The surface this antibody covers is a helical stretch and a neighbouring strand of a stress-response A/B barrel domain-containing protein from Saprolegniaceae. Nonpolar side chains lie there among histidines and a few charged groups.

Target sequence: MEHIVLFQFNPEVTPEAITAFGNSILALKEVVPGIIDMAFGEDLKVGHAQNFTHGLVARMESPEVLEAYLIHPDHVAVVKVLHEIVANFLAFDFLSSRDAPTRA

The binder is an antibody Fv, whose heavy and light variable domains start as: VH: QVQLVQSGAEVKKPGSSVKVSCKASGYTFTNYGISWVRQAPGQGLEYLGIINPRDGNTNYNEKFKGRVTITADKSTSTAYMELSSLRSEDTAVYYCARKEVYFSVIFDSMDVWGQGTMVTVSS VL: DVVMTQSPLSLPVTLGQPASISCRSSQSLLYGDYYTLLYWFQQRPGQSPRRLIYEVSNRASGVPDRFSGSGSGTDFTLKISRVEAEDVGVYYCMQSVERPVTFGQGTKLEIK

In silico complex, binder last:
């Protein structure tokens, strides 16, 4: 399954603070079993990003892994920082097809 | 400073509805849920339900069987609780309270409370 | 529903003496192996409830250090080391581990 979060940071937030925030999220891969992969980065400005500037994608084995991630003490600490530096965010979670047939 | 200010007291007849407002200030409204709790005269506290103002998702105590509706207006930072098909036993003070709801688990539960709204149901 | 049982329901205390309030839950309040979701609230006469203690033992901001919480699993205690006149009111425990959120019956603390 896929866990997606888009971020708009408060205007006064420094690039260093954004990097530290992203690194704190990425560290959860090492402490929550069942996270397959995680990525955090800045929007490439292709278009239609509304006011969001950064994104997180986390690939997880199951919705149960997402629940474990959300309640993990390190994730709770990340959310407390989020409430201080993030002006708006959008979270979107969906089940994905992982075993699609091999292309010819 | 974080503050929740509720609408004024109401007197209602059995079978009618009441809608209580709860205006939030001093924090980012969409970062916290609004819970509703009532207290009948001389009695303890009873949970009604919660709303996540970011997405409008709600969860209700089954005891009220769809008589309670909780809504939020992000543009005014105001939550509402409506209780329908009122009975005399619904006479109570109704409180709103803030709690963090980004997750399914709430860690800073009911850290700030409104002043309460007395609802009296009598014929 | 998780049943929260407080004792005593009435607690007369001499000013300056300690007070202790018990709360028992019908099931463990441990959640996700990390959290025990047990809270204490104070309601002074004519006022809204105020959070005193969150997650068993953590004092909320502005709560005097004479208040302390302890316990685990299903058995919890709120203590006041030296009762003051302003501590008069009703104290409630609350669980949020399982829906619906439920409260204890309340313990009325009075100065005798």
């Amino acid at each position: 399954m896929e866990h997606i979060v888009l971020f708009q940071f408060n205007p006064e937030v420094t690039p260093e603070a954004i990097t530290a925030f992203g690194n704190s999220i990425l560290a959860l891969k090492e402490v929550v079993p069942g996270i397959i992969d995680m990525a955090f980065g800045e929007d490439l400005k292709v278009g239609h990003a509304q006011n969001f500037t950064h994104g997180l994608v986390a690939r997880m084995e199951s919705p149960e892994v997402l629940e474990a991630y959300l309640i993990h003490p390190d994730h709770v600490a990340v959310v407390k920082v989020l409430h201080e530096i993030v002006a708006n965010f959008l979270a979107f979670d969906f089940l994905s097809s992982r075993d699609a047939p091999t292309r010819a | 400073q974080v503050q929740l200010v509720q609408s004024g007291a109401e007197v209602k007849k059995p079978g009618s509805s009441v809608k209580v407002s709860c205006k939030a200030s001093g924090y980012t409204f969409t970062n916290y849920g609004i819970s509703w709790v009532r207290q009948a005269p001389g009695q303890g506290l009873e949970y009604l339900g919660i709303i996540n103002p970011r997405d409008g998702n709600t969860n209700y105590n089954e005891k009220f069987k769809g008589r309670v509706t909780i809504t939020a207006d992000k543009s005014t930072s105001t939550a509402y609780m409506e209780l329908s098909s009122l009975r005399s036993e619904d006479t109570a003070v109704y409180y709103c309270a803030r709690k963090e709801v980004y997750f399914s688990v709430i860690f800073d539960s009911m850290d700030v409370w409104g002043q309460g709204t007395m609802v009296t149901v009598s014929s | 529903d998780v049943v929260m049982t407080q004792s005593p329901l009435s607690l007369p205390v001499t000013l300056g003496q300690p007070a202790s309030i018990s709360c028992r839950s019908s099931q463990s309040l441990l959640y996700g192996d990390y959290y025990t979701l047990l809270y204490w609230f104070q309601q002074r006469p004519g006022q809204s409830p105020r959070r005193l203690i969150y997650e068993v033992s953590n004092r909320a901001s502005g709560v005097p250090d004479r208040f302390s919480g302890s316990g685990s699993g299903t058995d919890f205690t709120l203590k006041i080391s030296r009762v003051e006149a302003e501590d008069v009111g009703v104290y409630y425990c609350m669980q949020s581990v399982e829906r619906p959120v439920t409260f204890g019956q309340g313990t009325k603390l009075e100065i005798k």

All structures and binding effects here are computed rather than measured, so they may be mistaken. Numbering is sequential along each chain, and residues not marked heavy or light belong to the target. Each candidate is built on, and compared with, the parent sequence, meaning the best design so far.

Q: Is light Y31F/Y34T favourable or unfavourable for binding?

A: Unfavourable, by prediction. Both tyrosines sit in CDR-L1, where light Tyr31 hydrogen-bonds to Glu67 and rests against Ile71, and light Tyr34 covers Ile71, His72 and Pro73. The candidate cannot be placed reliably on the target, so its contacts are unknown. Losing a hydroxyl, a ring or both may be responsible, and neither change is kept.

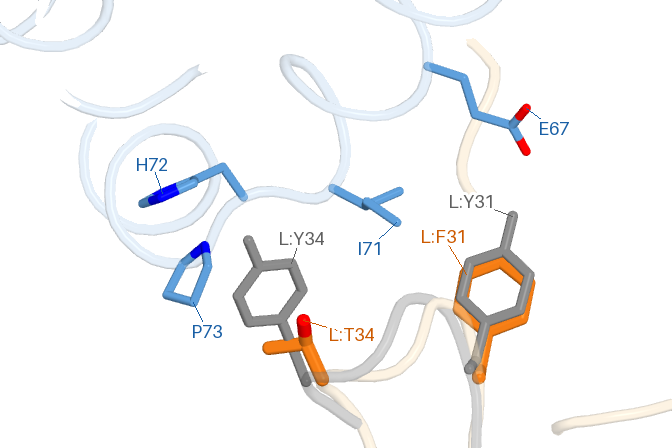
Light Y31F/Y34T beside target Glu67, Ile71, His72 and Pro73, with old side chains gray, new ones orange and target residues blue. In every panel, a dashed line is a polar contact in that particular model; some don't hold up in repeat predictions, and the text doesn't count them.

Q: Before heavy F103Y goes on the order sheet, does it hurt binding?

A: No, it is predicted to be essentially neutral. Heavy Phe103, in CDR-H3, lies against Leu70 and His75. Tyrosine keeps Leu70 and trades His75 for Ala91, while heavy Tyr32 picks up His83. The site seems to accept either ring, and the parent sequence stays as it is.

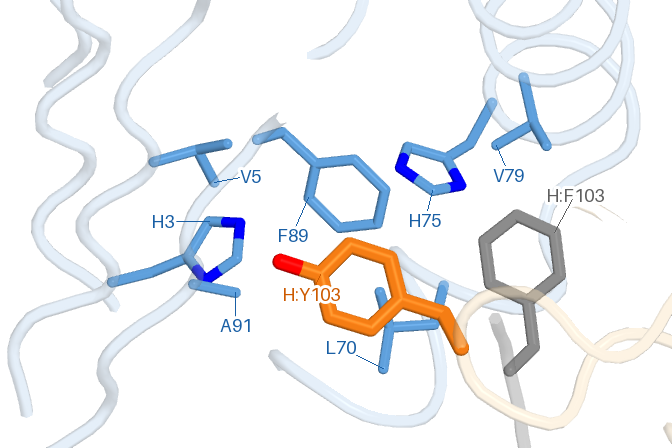
Heavy F103Y among target residues including Leu70, His75 and Ala91.

Q: In brief, what is the expected effect of heavy F103S on binding?

A: It is expected to diminish binding. A small polar side chain replaces the ring that meets Leu70 and His75, and no dependable pose emerges. Since tyrosine is tolerated here, lost bulk is a likelier cause than the added hydroxyl. Phenylalanine stays.

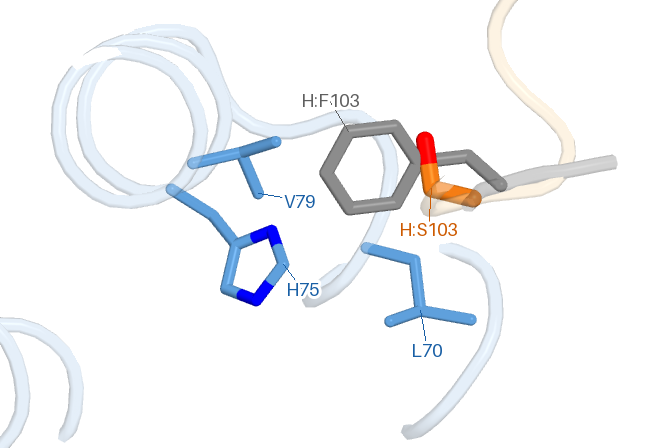
Heavy F103S with target Leu70, His75 and Val79.

Q: Is the candidate with heavy F103Y and light G32H/Y35L a stronger binder?

A: No, it is predicted to be weaker. In the parent sequence, light Gly32 grazes Ile71, and light Tyr35 both leans on that residue and hydrogen-bonds to its backbone. A leucine side chain cannot make that bond, and histidine adds bulk where glycine has none, though the new pose is too uncertain to read. Heavy F103Y looks neutral alone, so suspicion falls on the light changes. All three are dropped.

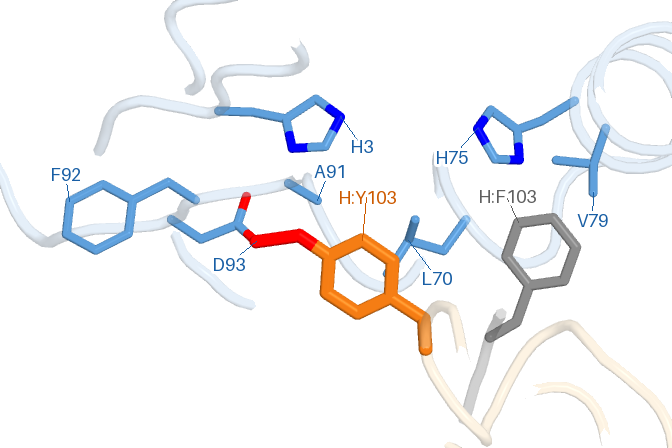
Heavy F103Y with target residues including Leu70, His75, Val79 and Ala91.

Q: Up, down or flat: how does heavy R54Q/K99A/V105I affect binding?

A: Up, by a large predicted margin. Heavy Arg54, in CDR-H2, hydrogen-bonds to Asn88 and the Phe89 backbone and lies against Phe89, whereas glutamine has no lasting contact. In CDR-H3, heavy position 99 has no stable target partner before or after, and heavy Ile105 meets Leu70 where valine meets Ile71.

The surrounding interface shifts too. Heavy Tyr102 gains Val76 and Lys80, and heavy Tyr32 gains His83, while heavy Glu100 loses its hydrogen bond and packing with His83, and heavy Phe107 leaves Val76. Removing two positive charges and enlarging a nonpolar side chain may let the loops settle better, but no single change can be credited. This candidate becomes the parent sequence.

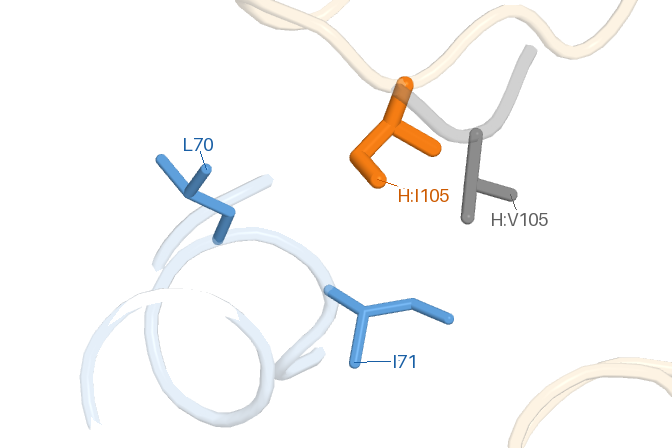
Heavy V105I next to target Leu70 and Ile71.

Q: Quick question: does heavy Y32P make the antibody bind better?

A: No, predicted binding stays about the same. Proline gives up the contact between heavy Tyr32, in CDR-H1, and His83, while heavy Phe103 exchanges Val79 for His3. That tyrosine contact appears dispensable, but the change brings no gain and is not kept.

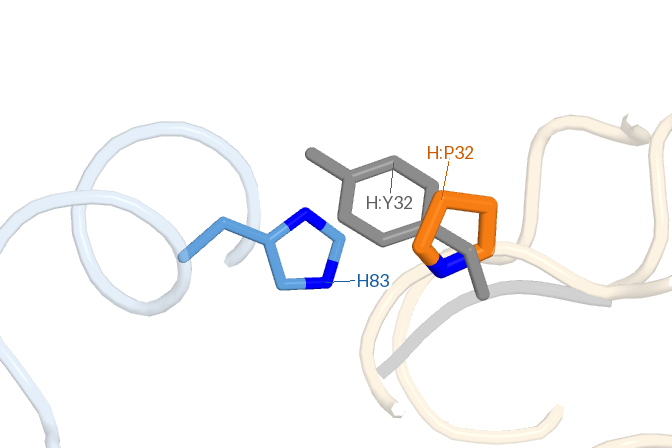
Heavy Y32P near target His83.

Q: Is light L30V favourable or unfavourable for binding?

A: Neither; it looks neutral in the model. This CDR-L1 position makes no persistent contact with the target as leucine or as valine, which probably explains why shortening it matters little. Leucine stays.

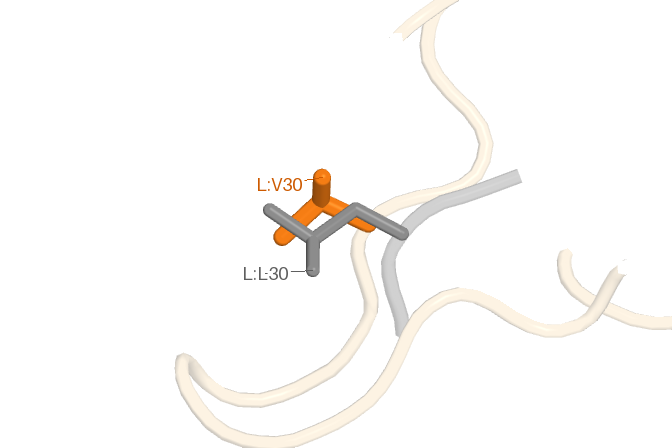
Light L30V, with no target residue close enough to be drawn.

Q: Before light Y35P is ordered, does it hurt binding?

A: Yes, predicted binding suffers badly. Light Tyr35 now lies against Pro73 as well as Ile71 and still hydrogen-bonds to the Ile71 backbone. Proline offers neither the reach nor the hydroxyl, and it may also bend the loop. The candidate has no trustworthy pose to distinguish these explanations, and it is set aside.

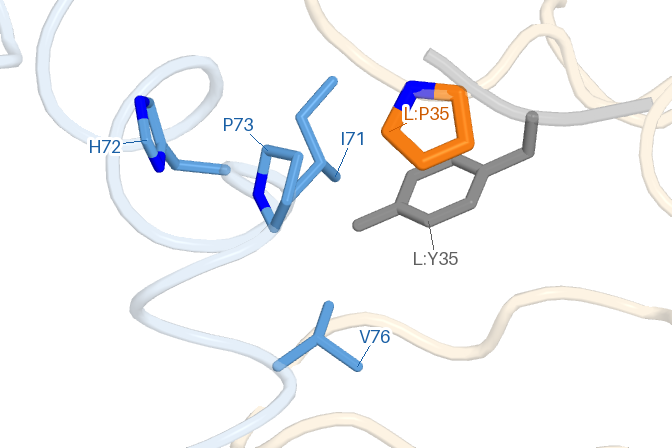
Light Y35P with target Ile71, His72, Pro73 and Val76.

Q: What effect on binding is expected from heavy N31F?

A: It is expected to enhance binding. Heavy Asn31, in CDR-H1, touches only His83. Phenylalanine keeps that contact and extends to Val86 and Phe89, plausibly burying nonpolar surface that the short, polar asparagine leaves open. The gain belongs to this lone change, which joins the parent sequence.

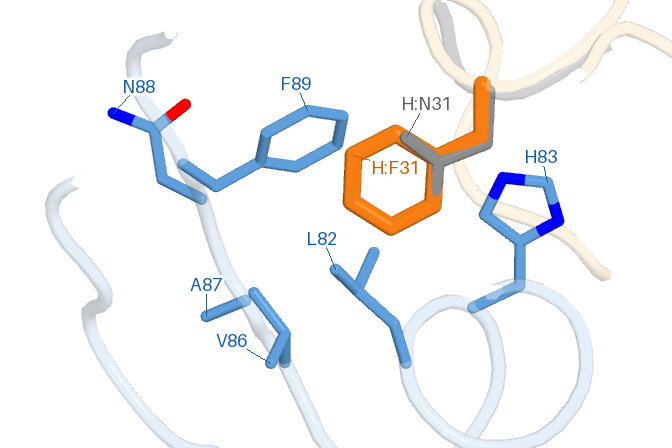
Heavy N31F with target residues including His83, Val86 and Phe89.

Q: On this parent sequence, does light Y31F/Y34T give a stronger binder?

A: No, it again gives a weaker one in the prediction. This time the contacts can be read: light Phe31 rests on Ile71 just as tyrosine does, while light Thr34 keeps Pro73 but loses His72. That points toward the missing ring at light position 34, although the changes are not tested separately. Both tyrosines stay.

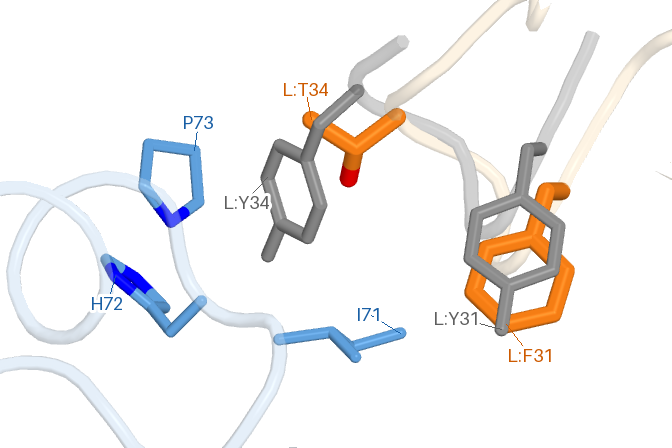
Light Y31F/Y34T beside target Ile71, His72 and Pro73.

Q: Up, down or flat: where does heavy V101H/F103T take binding?

A: Down, as computed. Heavy Phe103 by now nestles among Val5, Leu70, His75, Val79, Phe89 and Ala91, of which threonine reaches only Leu70. Heavy Val101 brushes Val79 and His83, and histidine there finds no steady partner. Underfilling a largely nonpolar pocket is the likely cost, in line with the serine result. Neither change is kept.

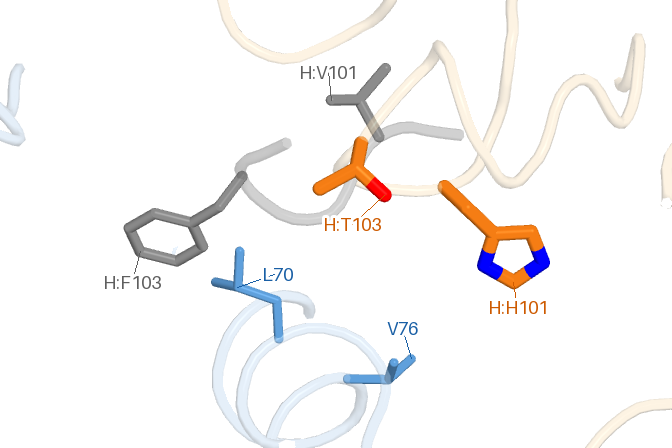
Heavy V101H/F103T with target Leu70 and Val76, the old binder laid onto the new pose.

Q: Does light G32Y/Y35D make the antibody bind better?

A: No, it is predicted to bind far worse. Light Tyr32 adds a hydrogen bond to Glu67 and lies against Glu67 and Ile71, but light Asp35 only skims Ile71 and Pro73, and the backbone hydrogen bond is gone. Elsewhere, heavy Phe107 gains Ile71 and light Tyr34 gains Ala68, while heavy Phe31 loses Val86 and heavy Tyr102 loses Lys80. The added contacts apparently cannot repay the losses, so the parent sequence stands.

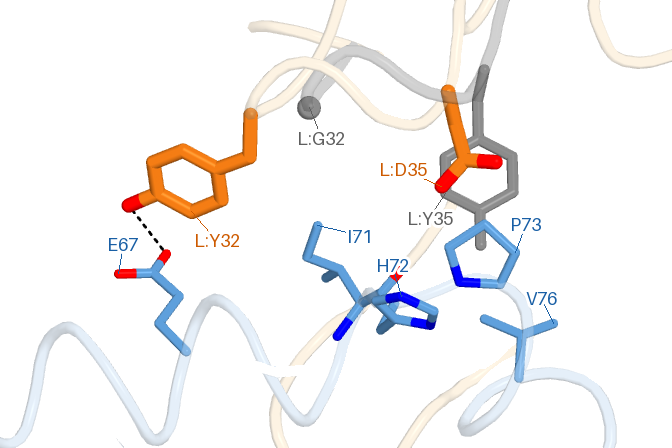
Light G32Y/Y35D with target residues including Glu67, Ile71 and Pro73.

Q: Is heavy Y102R favourable or unfavourable for binding?

A: Strongly unfavourable, by prediction. Heavy Tyr102, in CDR-H3, spreads across Val76, Val79 and Lys80 on the helix, whereas arginine holds only Val76. A flexible, charged chain probably covers the valines less well than a flat ring, and Lys80 may repel it. Heavy Phe103 gains His3, evidently too little to compensate, and tyrosine stays.

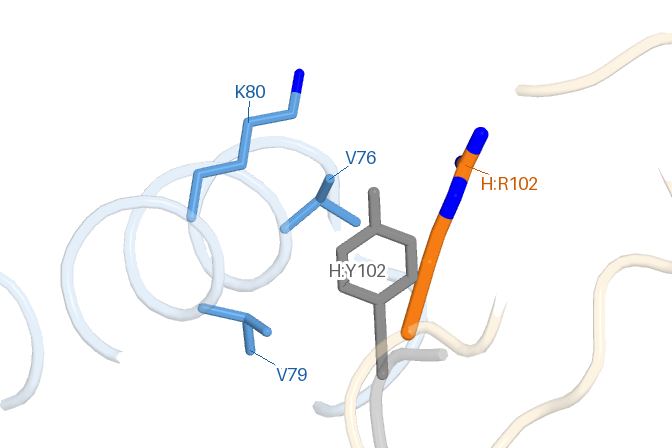
Heavy Y102R against target Val76, Val79 and Lys80.

Q: Before heavy Y32F/F103I with light Y31N goes on the order sheet, does it hurt binding?

A: Yes, modelled binding suffers greatly. Heavy Ile103 retains Leu70, Val79 and Phe89 but loses Val5, His75 and Ala91, and light Asn31 lets go of Ile71. Heavy Phe32 sits more firmly on His83 than tyrosine does. Either lost ring could account for the decline, and none of the changes is carried forward.

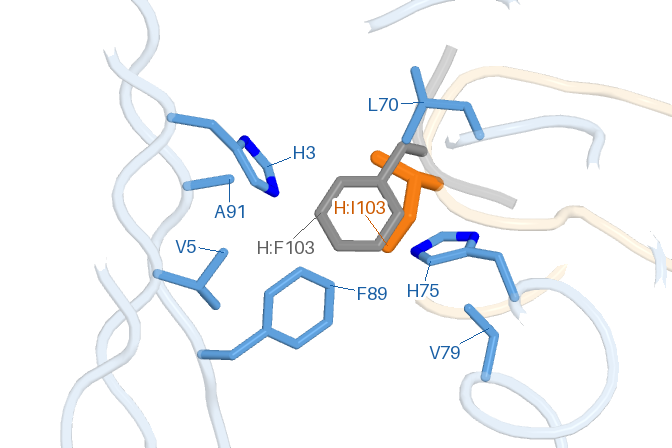
Heavy F103I among target residues including Val5, Leu70, His75, Val79, Phe89 and Ala91.

Q: In short, what is expected of heavy F31E/E100D with light G32M?

A: It is expected to diminish binding sharply. Heavy Phe31 covers His83, Val86 and Phe89, whereas heavy Glu100 only grazes Lys80 and light Gly32 only grazes Ile71. Putting a charge against the patch under heavy Phe31 is a plausible cause, but with three changes and no reliable pose, that remains an inference. The candidate is dropped.

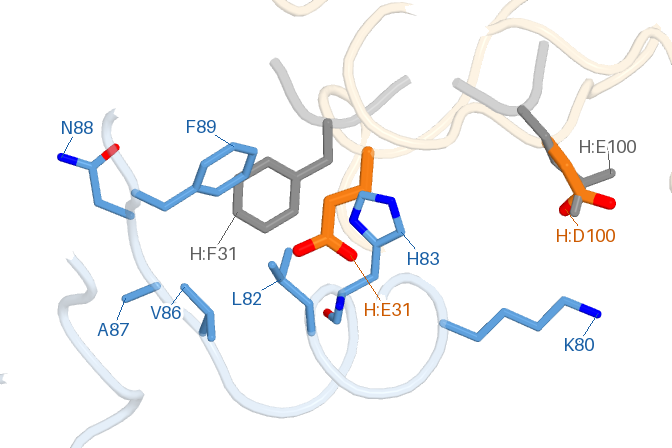
Heavy F31E/E100D with target residues including Lys80, His83, Val86 and Phe89.

Q: Is the candidate with heavy F31L and light Y34F a stronger binder?

A: No, it is predicted to be much weaker. Heavy Leu31 still reaches His83, Val86 and Phe89, and light Phe34 keeps Pro73 while losing His72. Such modest differences do not explain so large a drop. The aromatic ring at heavy position 31 or the hydroxyl at light position 34 may matter, and both are retained.

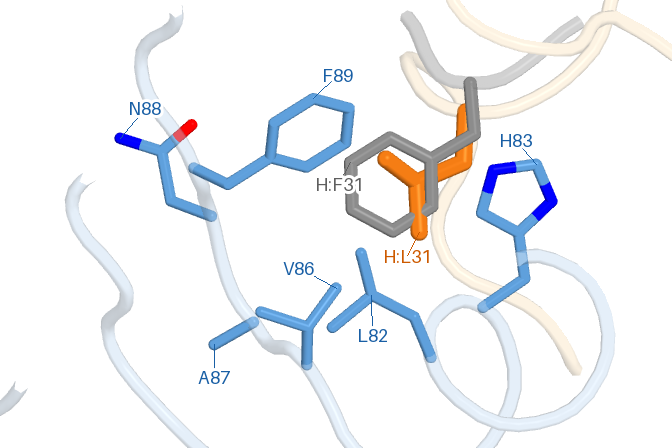
Heavy F31L with target residues including His83, Val86 and Phe89.

Q: Up, down or flat: how does heavy D108E with light G32S affect binding?

A: Up, according to the prediction. Heavy Asp108, in CDR-H3, forms a salt bridge with Lys80 in the starting design but has no stable target contact in the parent sequence, and glutamate has none either. Light Ser32 skims Ile71 as glycine does. Heavy Phe107 gains contact with Ile71, which may reflect a subtle adjustment of the loops, but the changed residues' own contacts do not explain the improvement. Both changes enter the parent sequence.

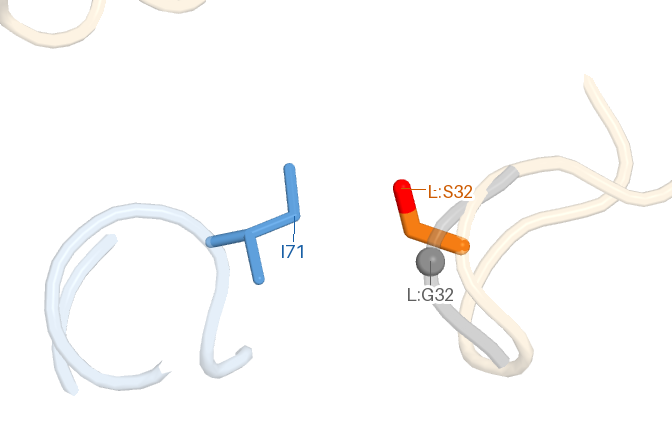
Light G32S next to target Ile71.

Q: Quick question: does heavy Y102K make the antibody bind better?

A: No, it is predicted to bind far worse. The ring covering Val76, Val79 and Lys80 is removed, and the candidate finds no convincing position on the target. As with arginine, a flexible positive side chain seems poorly suited to this part of the helix. Tyrosine stays.

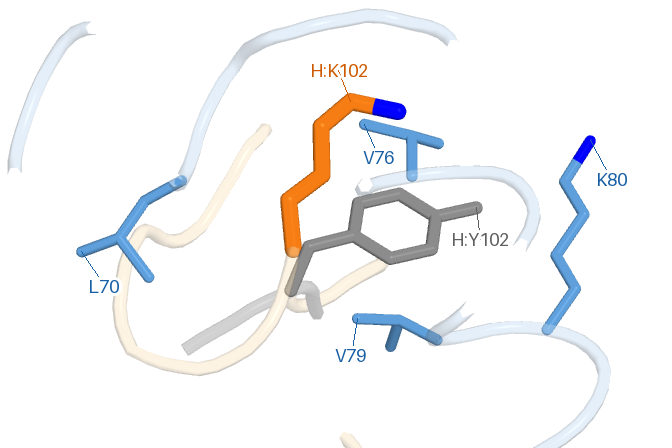
Heavy Y102K with target Leu70, Val76, Val79 and Lys80.

The best design overall carries heavy N31F/R54Q/K99A/V105I/D108E and light G32S. Its interface is modelled with confidence, and it is predicted to bind far better than the starting antibody.

Final sequence: VH: QVQLVQSGAEVKKPGSSVKVSCKASGYTFTFYGISWVRQAPGQGLEYLGIINPQDGNTNYNEKFKGRVTITADKSTSTAYMELSSLRSEDTAVYYCARAEVYFSIIFESMDVWGQGTMVTVSS VL: DVVMTQSPLSLPVTLGQPASISCRSSQSLLYSDYYTLLYWFQQRPGQSPRRLIYEVSNRASGVPDRFSGSGSGTDFTLKISRVEAEDVGVYYCMQSVERPVTFGQGTKLEIK

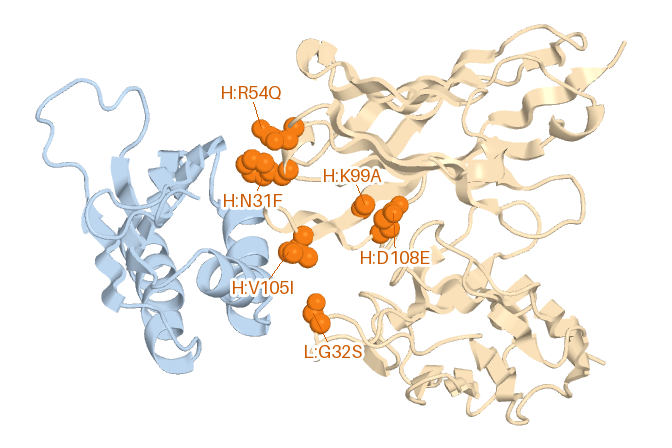
The whole final complex, with the target pale blue, the binder pale orange and side chains that differ from the start as orange spheres.

Against this target, the predictions favour aromatic side chains spread over the helix and the nonpolar surface beside it. On the heavy chain, that means Phe31 over target His83, Val86 and Phe89, heavy Tyr102 across target Val76, Val79 and Lys80, and heavy Phe103 in the pocket around target Leu70, where tyrosine also looks acceptable in the starting design. Heavy Ile105 and Phe107 add nonpolar cover around target Ile71.

On the light chain, they favour tyrosines at positions 31, 34 and 35 around target Ile71 to Pro73, with light Tyr35 supplying a hydrogen bond to the backbone. Heavy R54Q/K99A/V105I is supported only as a set, as is heavy D108E with light G32S. The predictions argue against positive charge at heavy position 102, small polar residues at heavy position 103, and replacing light Tyr35, even when contacts are gained nearby.